A nanobody against a DUF2188 domain protein from Luteimonas

The surface this nanobody covered on the target, a DUF2188 domain-containing protein from Luteimonas, comprised an exposed strand, a neighbouring helical stretch and the loops around them. All structures and binding effects described here were predicted by computation, and none was measured in a laboratory.

Target sequence: MESVHVTLRYNFQAGGWELVDDATSRVHALFHTRTAALASDIVDLLFAPRGGVLCIRGSDGCFESERRYPPALQAVAA

Starting nanobody: QVQLVESGGGLVQPGGSLRLSCAASGSTSSINQMGWYRQAPGEQRESVASMFPDIGTAYADSVKGRFTISRDNAKNTVALQMNSLKPEDTAVYYCHAASYRRGRWTHYWGQGTQVTVSS

Predicted starting complex, target first:
Amino acid sequence: MESVHVTLRYNFQAGGWELVDDATSRVHALFHTRTAALASDIVDLLFAPRGGVLCIRGSDGCFESERRYPPALQAVAA
Amino acid sequence: QVQLVESGGGLVQPGGSLRLSCAASGSTSSINQMGWYRQAPGEQRESVASMFPDIGTAYADSVKGRFTISRDNAKNTVALQMNSLKPEDTAVYYCHAASYRRGRWTHYWGQGTQVTVSS
């Protein structure tokens, strides 16, 4: 099962921050601010079954950082 | 083109509950995302809870386990059940929608409803 790759970037037309699937270019979500996106558990939901990488860009469109998410099966241990 | 109407705000004691409702009207078929933001005096507007197509529901860490977002698709209505309310939940709560049409995203905001958690 392939991991998920998503980019958090600013969309000037929308006036907001979008979570875009790197493979399909589908916009999964639009947030008012980058902080709102990063404080939401949506990123955990996006990666939960398969794990993956979140690429975080600045408002200038340049890479700033990334976050790695493990597959959900490892996270289920009680 | 989309109108959002909130209801359900008010004054409640700590530990209490409130249920907010937001009805969407107009060109609602293009709405891809609905949810709630809130803003306290002197603070930035923050996401509280949202429903996303193909993903499900997402919450801010500060409200997870206490708030529940739900949707009635037949009425284009989104509700936010807020339990175990704390003084720090005091804010104006805004219904938010985002629509995607012809390659363009548009934000829509309600006028807001005040929630006050105080003794």

Residues are numbered sequentially along each chain, not by an antibody scheme. In the starting model, the binder's CDR2 loop lay over the target's Ala29, Phe31 and helical Ile42, Leu45 and Leu46, while CDR3 reached Gln13, Ala14, Val27 and Leu30. CDR1 and the framework also made contact. Every swap was in the binder, and each candidate was built from the running best and compared with it.

The first candidate was Arg104→Ser + His107→Gln, in CDR3. Arg104 had rested against the target's Gln13, while His107 touched the target's Leu30 and hydrogen-bonded to its Ala14 backbone. The computed result was much tighter binding, and this became the running best. Ser104 only grazed Gln13, but Gln107 kept the histidine's contacts and added a bond to the target's Gly15 backbone. A flexible amide may suit that loop better than a ring, though neither swap was tested alone.

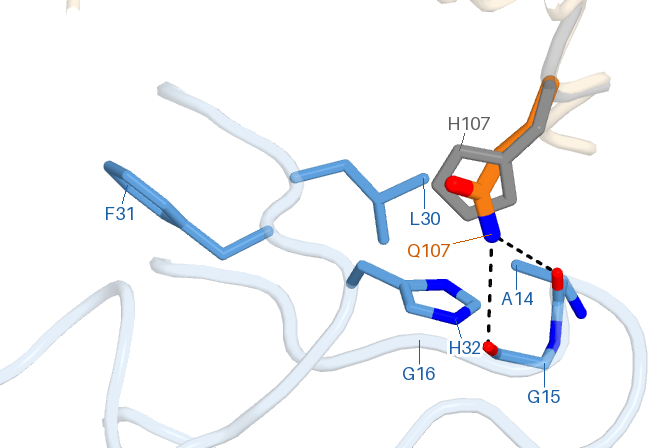
His107→Gln beside the target's Ala14, Gly15 and Leu30, with the old side chain gray, the new one orange and target residues blue. Each close-up shows one of several predicted models, with close polar atoms joined by dashes; the text goes by what most predictions agree on, which may be fewer bonds.

Next came Phe52→Tyr + Ser104→Gly. Phe52, in CDR2, had nestled among the target's Ala29, Phe31 and Ile42, and Ser104 had skimmed its Gln13. The variant showed greatly reduced predicted binding. Both new residues kept the same neighbours, although the binder's Lys64 no longer leaned on the target's Asp41. A hydroxyl may be costly in that greasy patch, or glycine may have loosened CDR3.

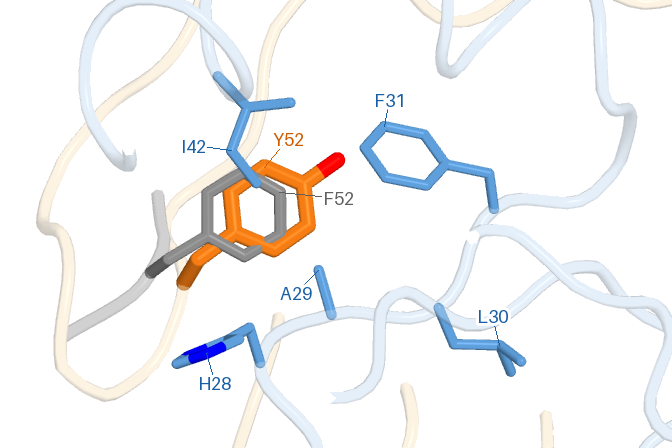
Phe52→Tyr among the target's Ala29, Phe31 and Ile42.

Ile55→Val + Gly56→Ala altered adjacent CDR2 residues. Ile55 had touched the target's His28, Ile42, Leu45 and Leu46, whereas Gly56 had no lasting contact. With these swaps, the binder was expected to bind less readily. Val55 reached only Ile42 and Leu45, and Ala56 gained nothing. The shorter reach might have mattered, but so might losing glycine, which permits turns that other residues find strained.

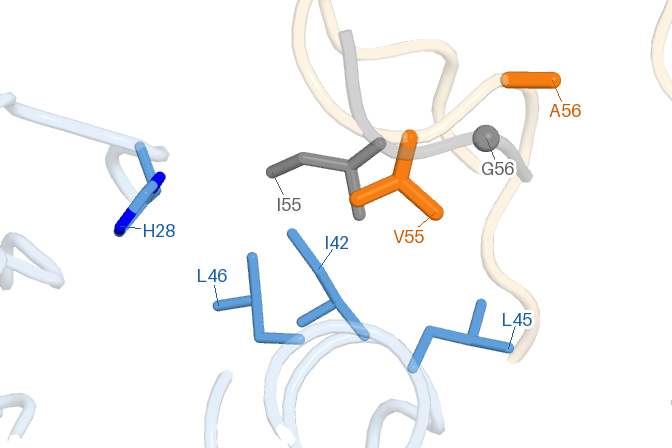
Ile55→Val + Gly56→Ala near the target's His28, Ile42, Leu45 and Leu46.

In Gln33→Arg + Ala58→Ser, the old CDR1 glutamine had lain against the target's Leu30 and hydrogen-bonded to its backbone, and the CDR2 alanine had touched its Ile42. The predicted interaction suffered badly. No reliable binding arrangement emerged, so there were no new contacts to inspect. Arginine may have been too long for its place, and serine too polar beside isoleucine.

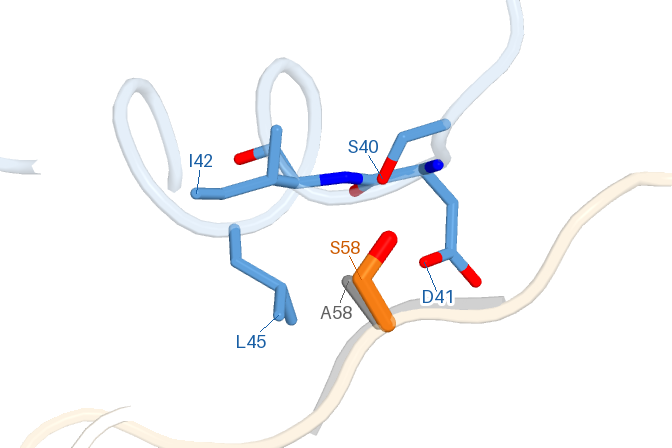
Ala58→Ser near the target's Ser40, Asp41 and Ile42, with the variant overlaid on the earlier design's pose.

The following candidate was Gly56→Leu + Ala98→Leu + Trp105→Leu. Gly56 had no regular partner, and Ala98 in CDR3 just brushed the target's Leu30. Trp105 spread across the target's Ala14, Val27, Ala29 and Leu30, hydrogen-bonding to its Glu18 and, through the binder's backbone, to its Gln13. Computed binding was far weaker, and the binder could not be placed with confidence. Leucine lacks tryptophan's broad face and ring NH, although crowding at the other positions could also have contributed.

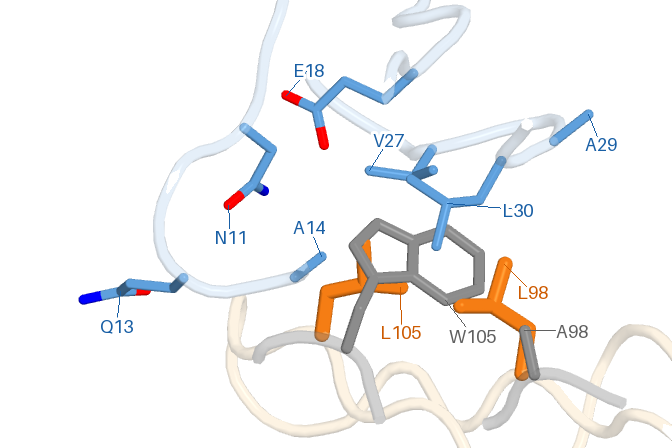
Trp105→Leu and Ala98→Leu beside the target's Ala14, Glu18, Val27 and Leu30.

Phe52→Val + Asp54→Trp replaced the ring lying against the target's Ala29, Phe31 and Ile42, along with an aspartate that formed a salt bridge to its Arg26. This variant showed reduced binding in the model. Val52 fell short of Phe31, Trp54 scarcely met Arg26, and the binder's Gln33 lost its close fit against the target's Leu30. Giving up both an aromatic contact and a charge pair probably explained the decline.

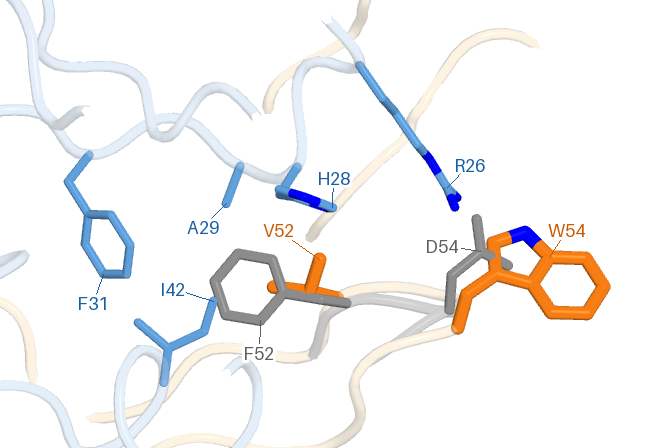
Phe52→Val + Asp54→Trp with the target's Arg26, Ala29, Phe31 and Ile42.

Ala58→Thr + Tyr59→Ala + Ala98→Met followed. Ala58 had touched the target's Ile42, Tyr59 had used its backbone to hydrogen-bond with the target's Asp41, and Ala98 had grazed its Leu30. The binder was now predicted to bind far less readily, and its position was uncertain. Larger residues may not have fitted where the alanines sat, or removing the tyrosine ring may have unsettled the backbone facing Asp41.

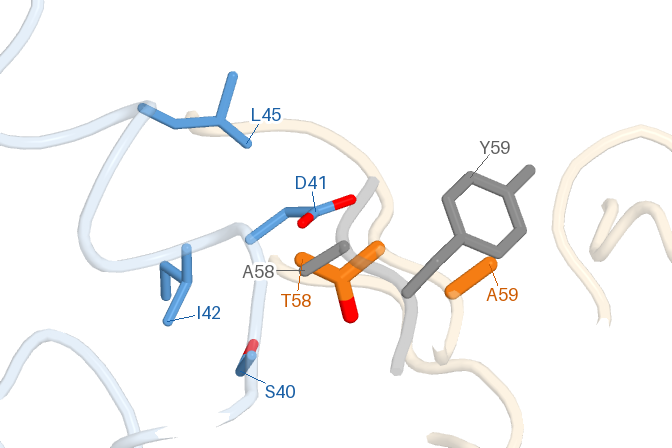
Ala58→Thr + Tyr59→Ala near the target's Ser40, Asp41, Ile42 and Leu45.

Ser104→Thr + Gln107→Lys changed the serine at the fringe of the target's Gln13 and the glutamine that touched its Leu30 and bonded to its Ala14 and Gly15 backbone. The modelled interaction suffered severely, with no dependable complex to examine. Lysine can donate hydrogen bonds but cannot accept them, and its charge may have been poorly accommodated beside Leu30.

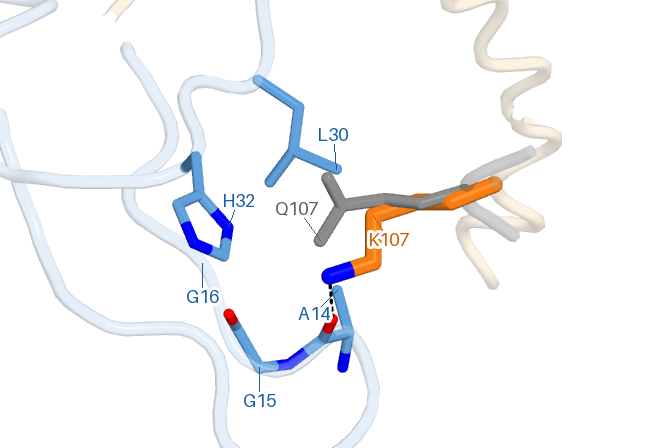
Gln107→Lys near the target's Ala14, Gly15 and Leu30.

In Ala58→Ser + Arg101→Leu + Gln107→Leu, the alanine had met the target's Ile42, the CDR3 arginine had no consistent partner, and the glutamine had bonded to the target's Ala14 and Gly15. The calculation gave much weaker binding. Ser58 shifted to the target's Ser40, Leu101 found no partner, and Leu107 only brushed its Ala14 and Leu30. The binder's Tyr37, Ser47 and Ile55 also lost contacts with the target's His32, Ala36 and Leu45, respectively. Leucine's side chain cannot hydrogen-bond, which plausibly contributed to this wider loosening.

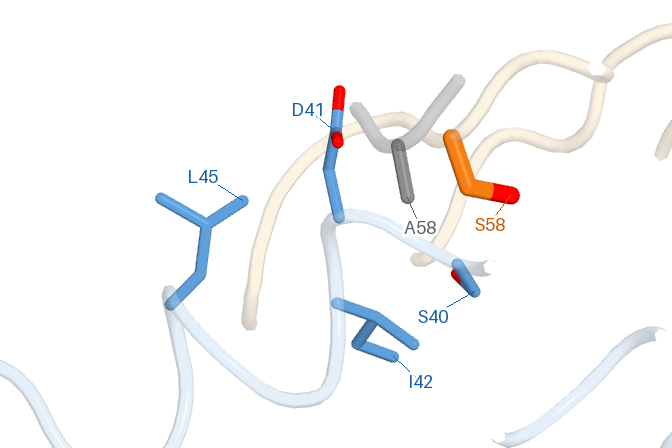
Ala58→Ser beside the target's Ser40, Asp41 and Ile42.

Tyr59→Leu + Ser104→Thr came next. The tyrosine's backbone had bonded to the target's Asp41, and the serine had lightly touched its Gln13. The variant showed reduced predicted binding. Leu59 kept the backbone bonds and Thr104 sat more fully against Gln13, so the contacts did not explain the loss. Because Thr104 allowed a defined complex here, Lys107 looked the likelier cause of the earlier disruption.

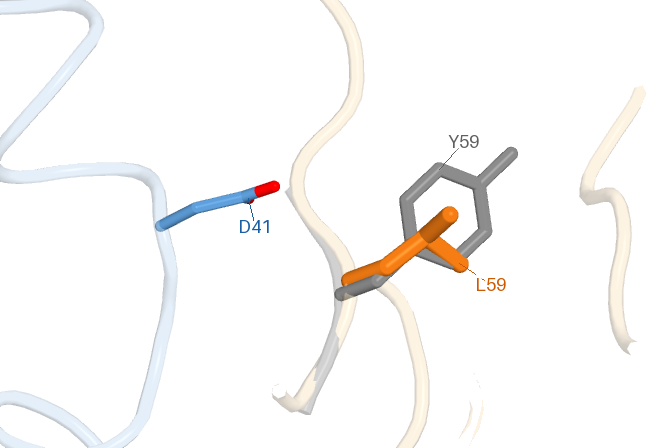
Tyr59→Leu beside the target's Asp41.

Asn32→Thr + Ile55→Val paired a CDR1 residue that had no persistent target contact with the isoleucine touching the target's His28, Ile42, Leu45 and Leu46. The binder was predicted to bind more readily, and this candidate became the running best. Val55 held Ile42, Leu45 and Leu46, while Thr32 stayed clear of the target, leaving no new contact to account for the gain. Valine was evidently acceptable, which cast suspicion on Gly56→Ala in the earlier pairing, although Thr32 might have offset a cost here.

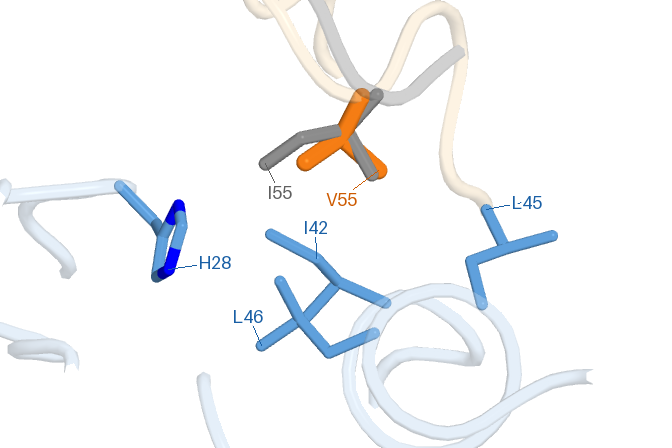
Ile55→Val against the target's His28, Ile42, Leu45 and Leu46.

Ala58→Asp + Trp105→Leu exchanged the methyl group against the target's Ile42 and the ring spanning its Ala14, Val27, Ala29 and Leu30. The computed interaction deteriorated sharply, and no trustworthy placement was found. Besides sacrificing the tryptophan's coverage, this would have brought a negative charge beside hydrophobic Ile42 and near the target's acidic Asp41. Either could have been enough.

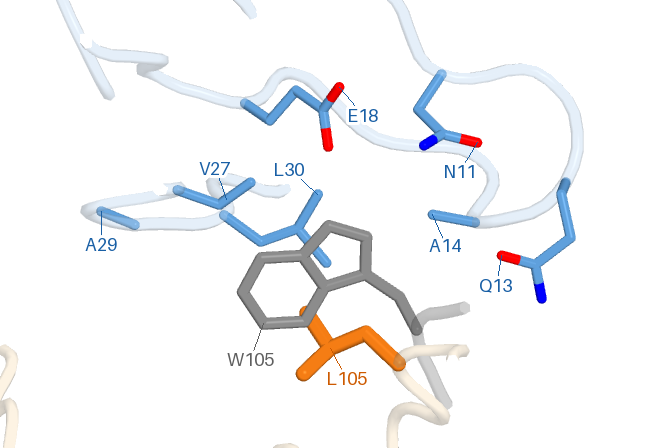
Trp105→Leu near the target's Ala14, Glu18, Val27 and Leu30, with the variant overlaid on the earlier design's pose.

Val55→Leu + Ala58→Ser + Tyr59→Phe reworked CDR2, where Val55 had met the target's Ile42, Leu45 and Leu46, Ala58 its Ile42, and the Tyr59 backbone its Asp41. Computed binding was much weaker. Ser58 kept Ile42 and gained a hydrogen bond to the target's Ser40, but Leu55 lost Leu45, and Phe59 lost the backbone-to-backbone bond with Asp41. The new bond apparently could not make up for a poorer fit along the helix.

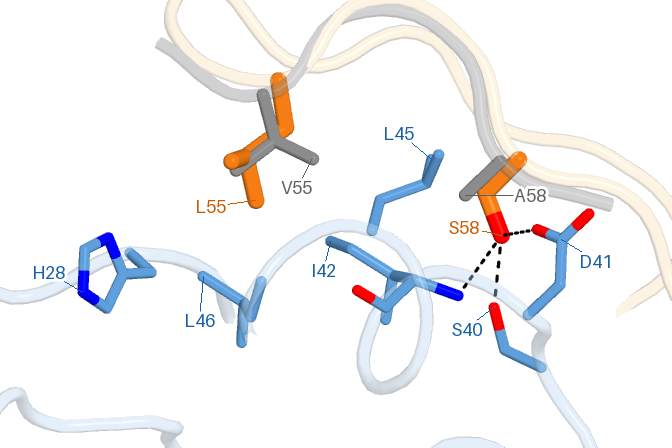
Val55→Leu and Ala58→Ser beside the target's Ser40, Ile42, Leu45 and Leu46.

Then came Phe52→Tyr + Thr57→Ile + Trp105→Phe. Phe52 had sat among the target's Ala29, Phe31 and Ile42, Thr57 in CDR2 had skimmed its Asp41 and Leu45, and Trp105 had covered the patch around its Val27 while bonding to its Glu18. The variant showed a large drop in predicted binding and no convincing docked position. Phenylalanine is smaller than tryptophan and cannot bond to Glu18, so aromatic character alone may not suffice, though the accompanying swaps clouded that reading.

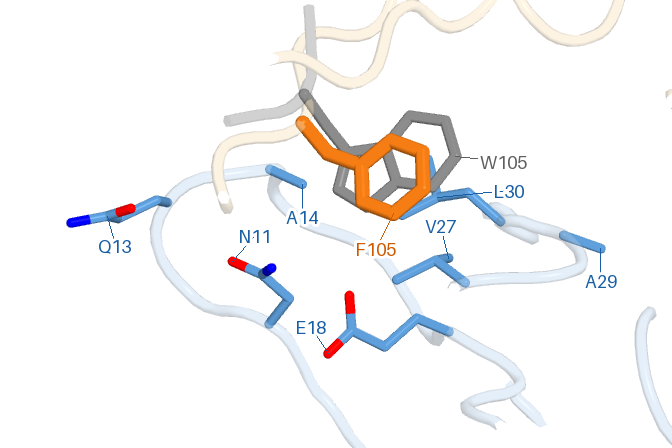
Trp105→Phe near the target's Ala14, Glu18, Val27 and Leu30.

Pro53→Asp + Asp54→Glu + Thr57→Asn lay wholly within CDR2. Pro53 had no stable contact, Asp54 paired with the target's Arg26, and Thr57 grazed its Asp41 and Leu45. The binder was now expected to bind more readily, making this the running best. Glu54 preserved the salt bridge, Asp53 stayed off the target, and Asn57 remained peripheral. Elsewhere, the binder's Lys64 gained a salt bridge to the target's Asp44. The loop may have settled differently, but no single swap could be credited.

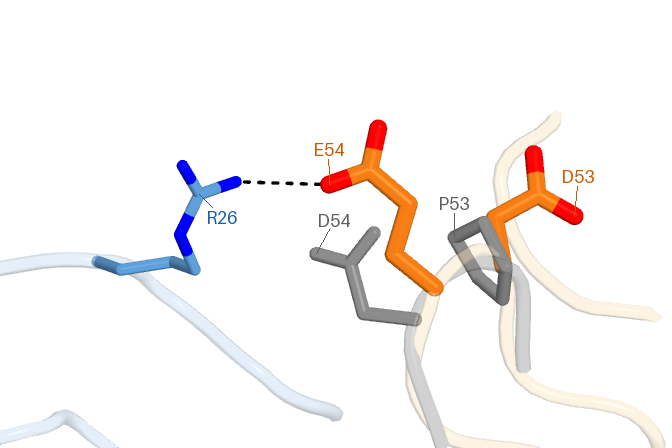
Asp54→Glu and Pro53→Asp near the target's Arg26.

Tyr59→Leu + Tyr100→Phe replaced the tyrosine whose backbone bonded to the target's Asp41 and a CDR3 tyrosine resting on its Val27. The predicted interaction suffered. All those contacts survived, so they offered no explanation. Leu59 had now appeared twice in weaker candidates, hinting that the tyrosine ring helps support the binder's own structure.

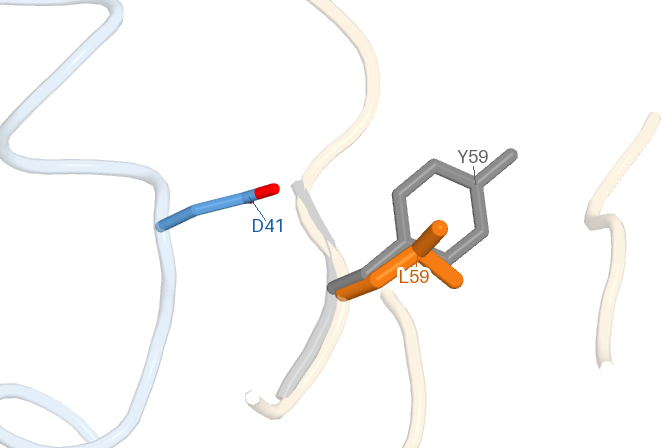
Tyr59→Leu next to the target's Asp41.

Phe52→Tyr + Ser104→Asp changed the ring against the target's Ala29, Phe31 and Ile42 and the serine bordering its Gln13. The computation gave weaker binding. Tyr52 kept its neighbours and Asp104 pressed closer to Gln13, but the binder's Ser47 lost the target's Phe31, and its Lys64 lost the bridge to the target's Asp44. Every candidate carrying Tyr52 had fared worse, consistent with an unwelcome hydroxyl, although that swap never appeared alone.

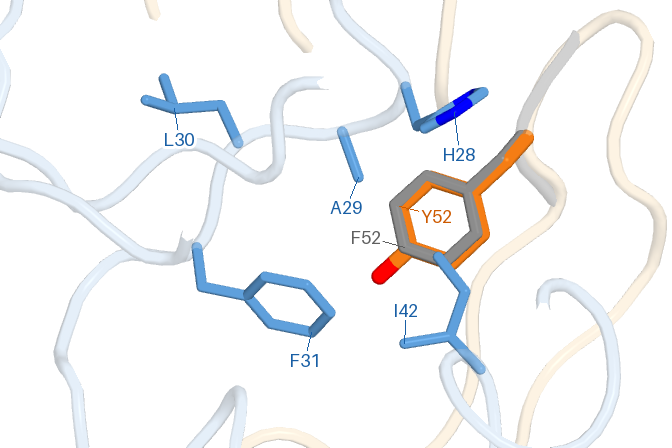
Phe52→Tyr beside the target's Ala29, Phe31 and Ile42.

In Ala98→Pro + Tyr100→Glu, the alanine had brushed the target's Leu30 and the tyrosine had lain on its Val27. The variant showed reduced modelled binding. Pro98 fitted more closely against Leu30 and the binder's Ser104 gained a hydrogen bond to the target's Gln13, but Glu100 lost Val27. The binder's Asp61, Lys64 and Trp105 also lost bonds to the target's Ala39, Asp44 and Glu18, respectively. Glutamate was probably a poor cover for valine, and proline may have reshaped CDR3.

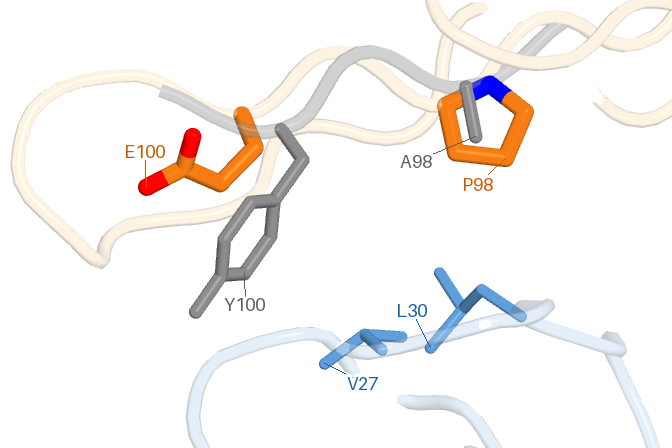
Ala98→Pro + Tyr100→Glu near the target's Val27 and Leu30.

Val55→Phe + Gly56→Val added bulk where Val55 now touched the target's His28, Ile42, Leu45 and Leu46, and Gly56 just reached its Leu45. The binder was predicted to bind much less readily, and the model gave no credible orientation. The ring may have crowded the helix, or the branched valine may have strained a turn that needed glycine.

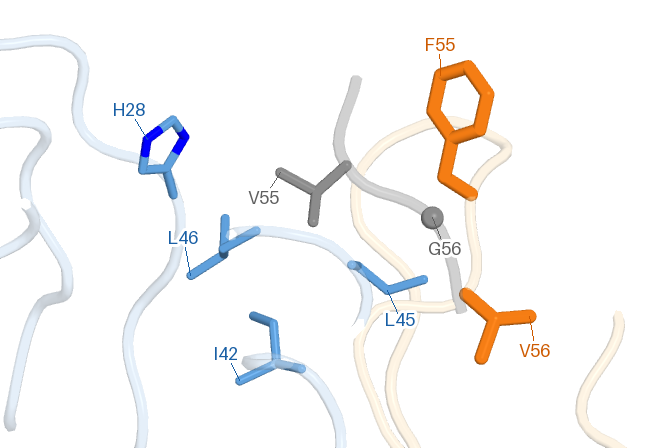
Val55→Phe + Gly56→Val near the target's His28, Ile42, Leu45 and Leu46, with the variant overlaid on the earlier design's pose.

The best design overall therefore carried Asn32→Thr + Pro53→Asp + Asp54→Glu + Ile55→Val + Thr57→Asn + Arg104→Ser + His107→Gln. It was predicted to bind far better than the starting nanobody, with a confidently modelled interface.

Final nanobody: QVQLVESGGGLVQPGGSLRLSCAASGSTSSITQMGWYRQAPGEQRESVASMFDEVGNAYADSVKGRFTISRDNAKNTVALQMNSLKPEDTAVYYCHAASYRRGSWTQYWGQGTQVTVSS

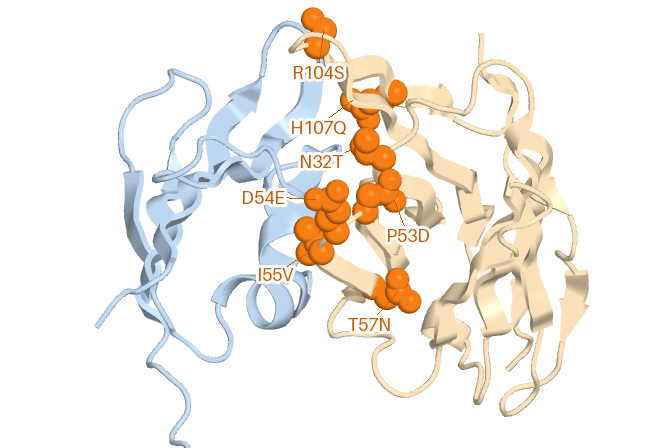
The final complex, with the target pale blue, the binder pale orange and side chains that differ from the start shown as orange spheres.

Since swaps always came in groups, preferences at single positions remain inferences. The predictions favored a binder that covers the target's hydrophobic patches with closely fitted side chains: Phe52 against the target's Ala29, Phe31 and Ile42, valine or isoleucine at binder position 55 against its helix, and little Ala58 beside its Ile42. In CDR3 they favored an aromatic at position 100 over the target's Val27, and Trp105 spanning its Ala14, Val27, Ala29 and Leu30 while bonding to its Glu18.

Around those patches, the predictions favored matched polar groups: Gln107 at the target's Ala14 backbone, Gln33 at its Leu30 backbone, and an acid at binder position 54 facing its Arg26. The binder's Tyr59 backbone held the target's Asp41. Framework residues that were never varied completed the interface, with Lys64 pairing with the target's Asp41 and Asp44, Asp61 bonding to its Ala39, Ser47 meeting its Phe31 and Ala36, and Tyr37 and Trp109 touching its His32.

In the binder, the predictions argued against replacing Gly56 or Tyr59, enlarging Ala58 or Ala98, adding a hydroxyl to Phe52, shrinking Trp105, or trading the amide of Gln107 for a charged or greasy side chain.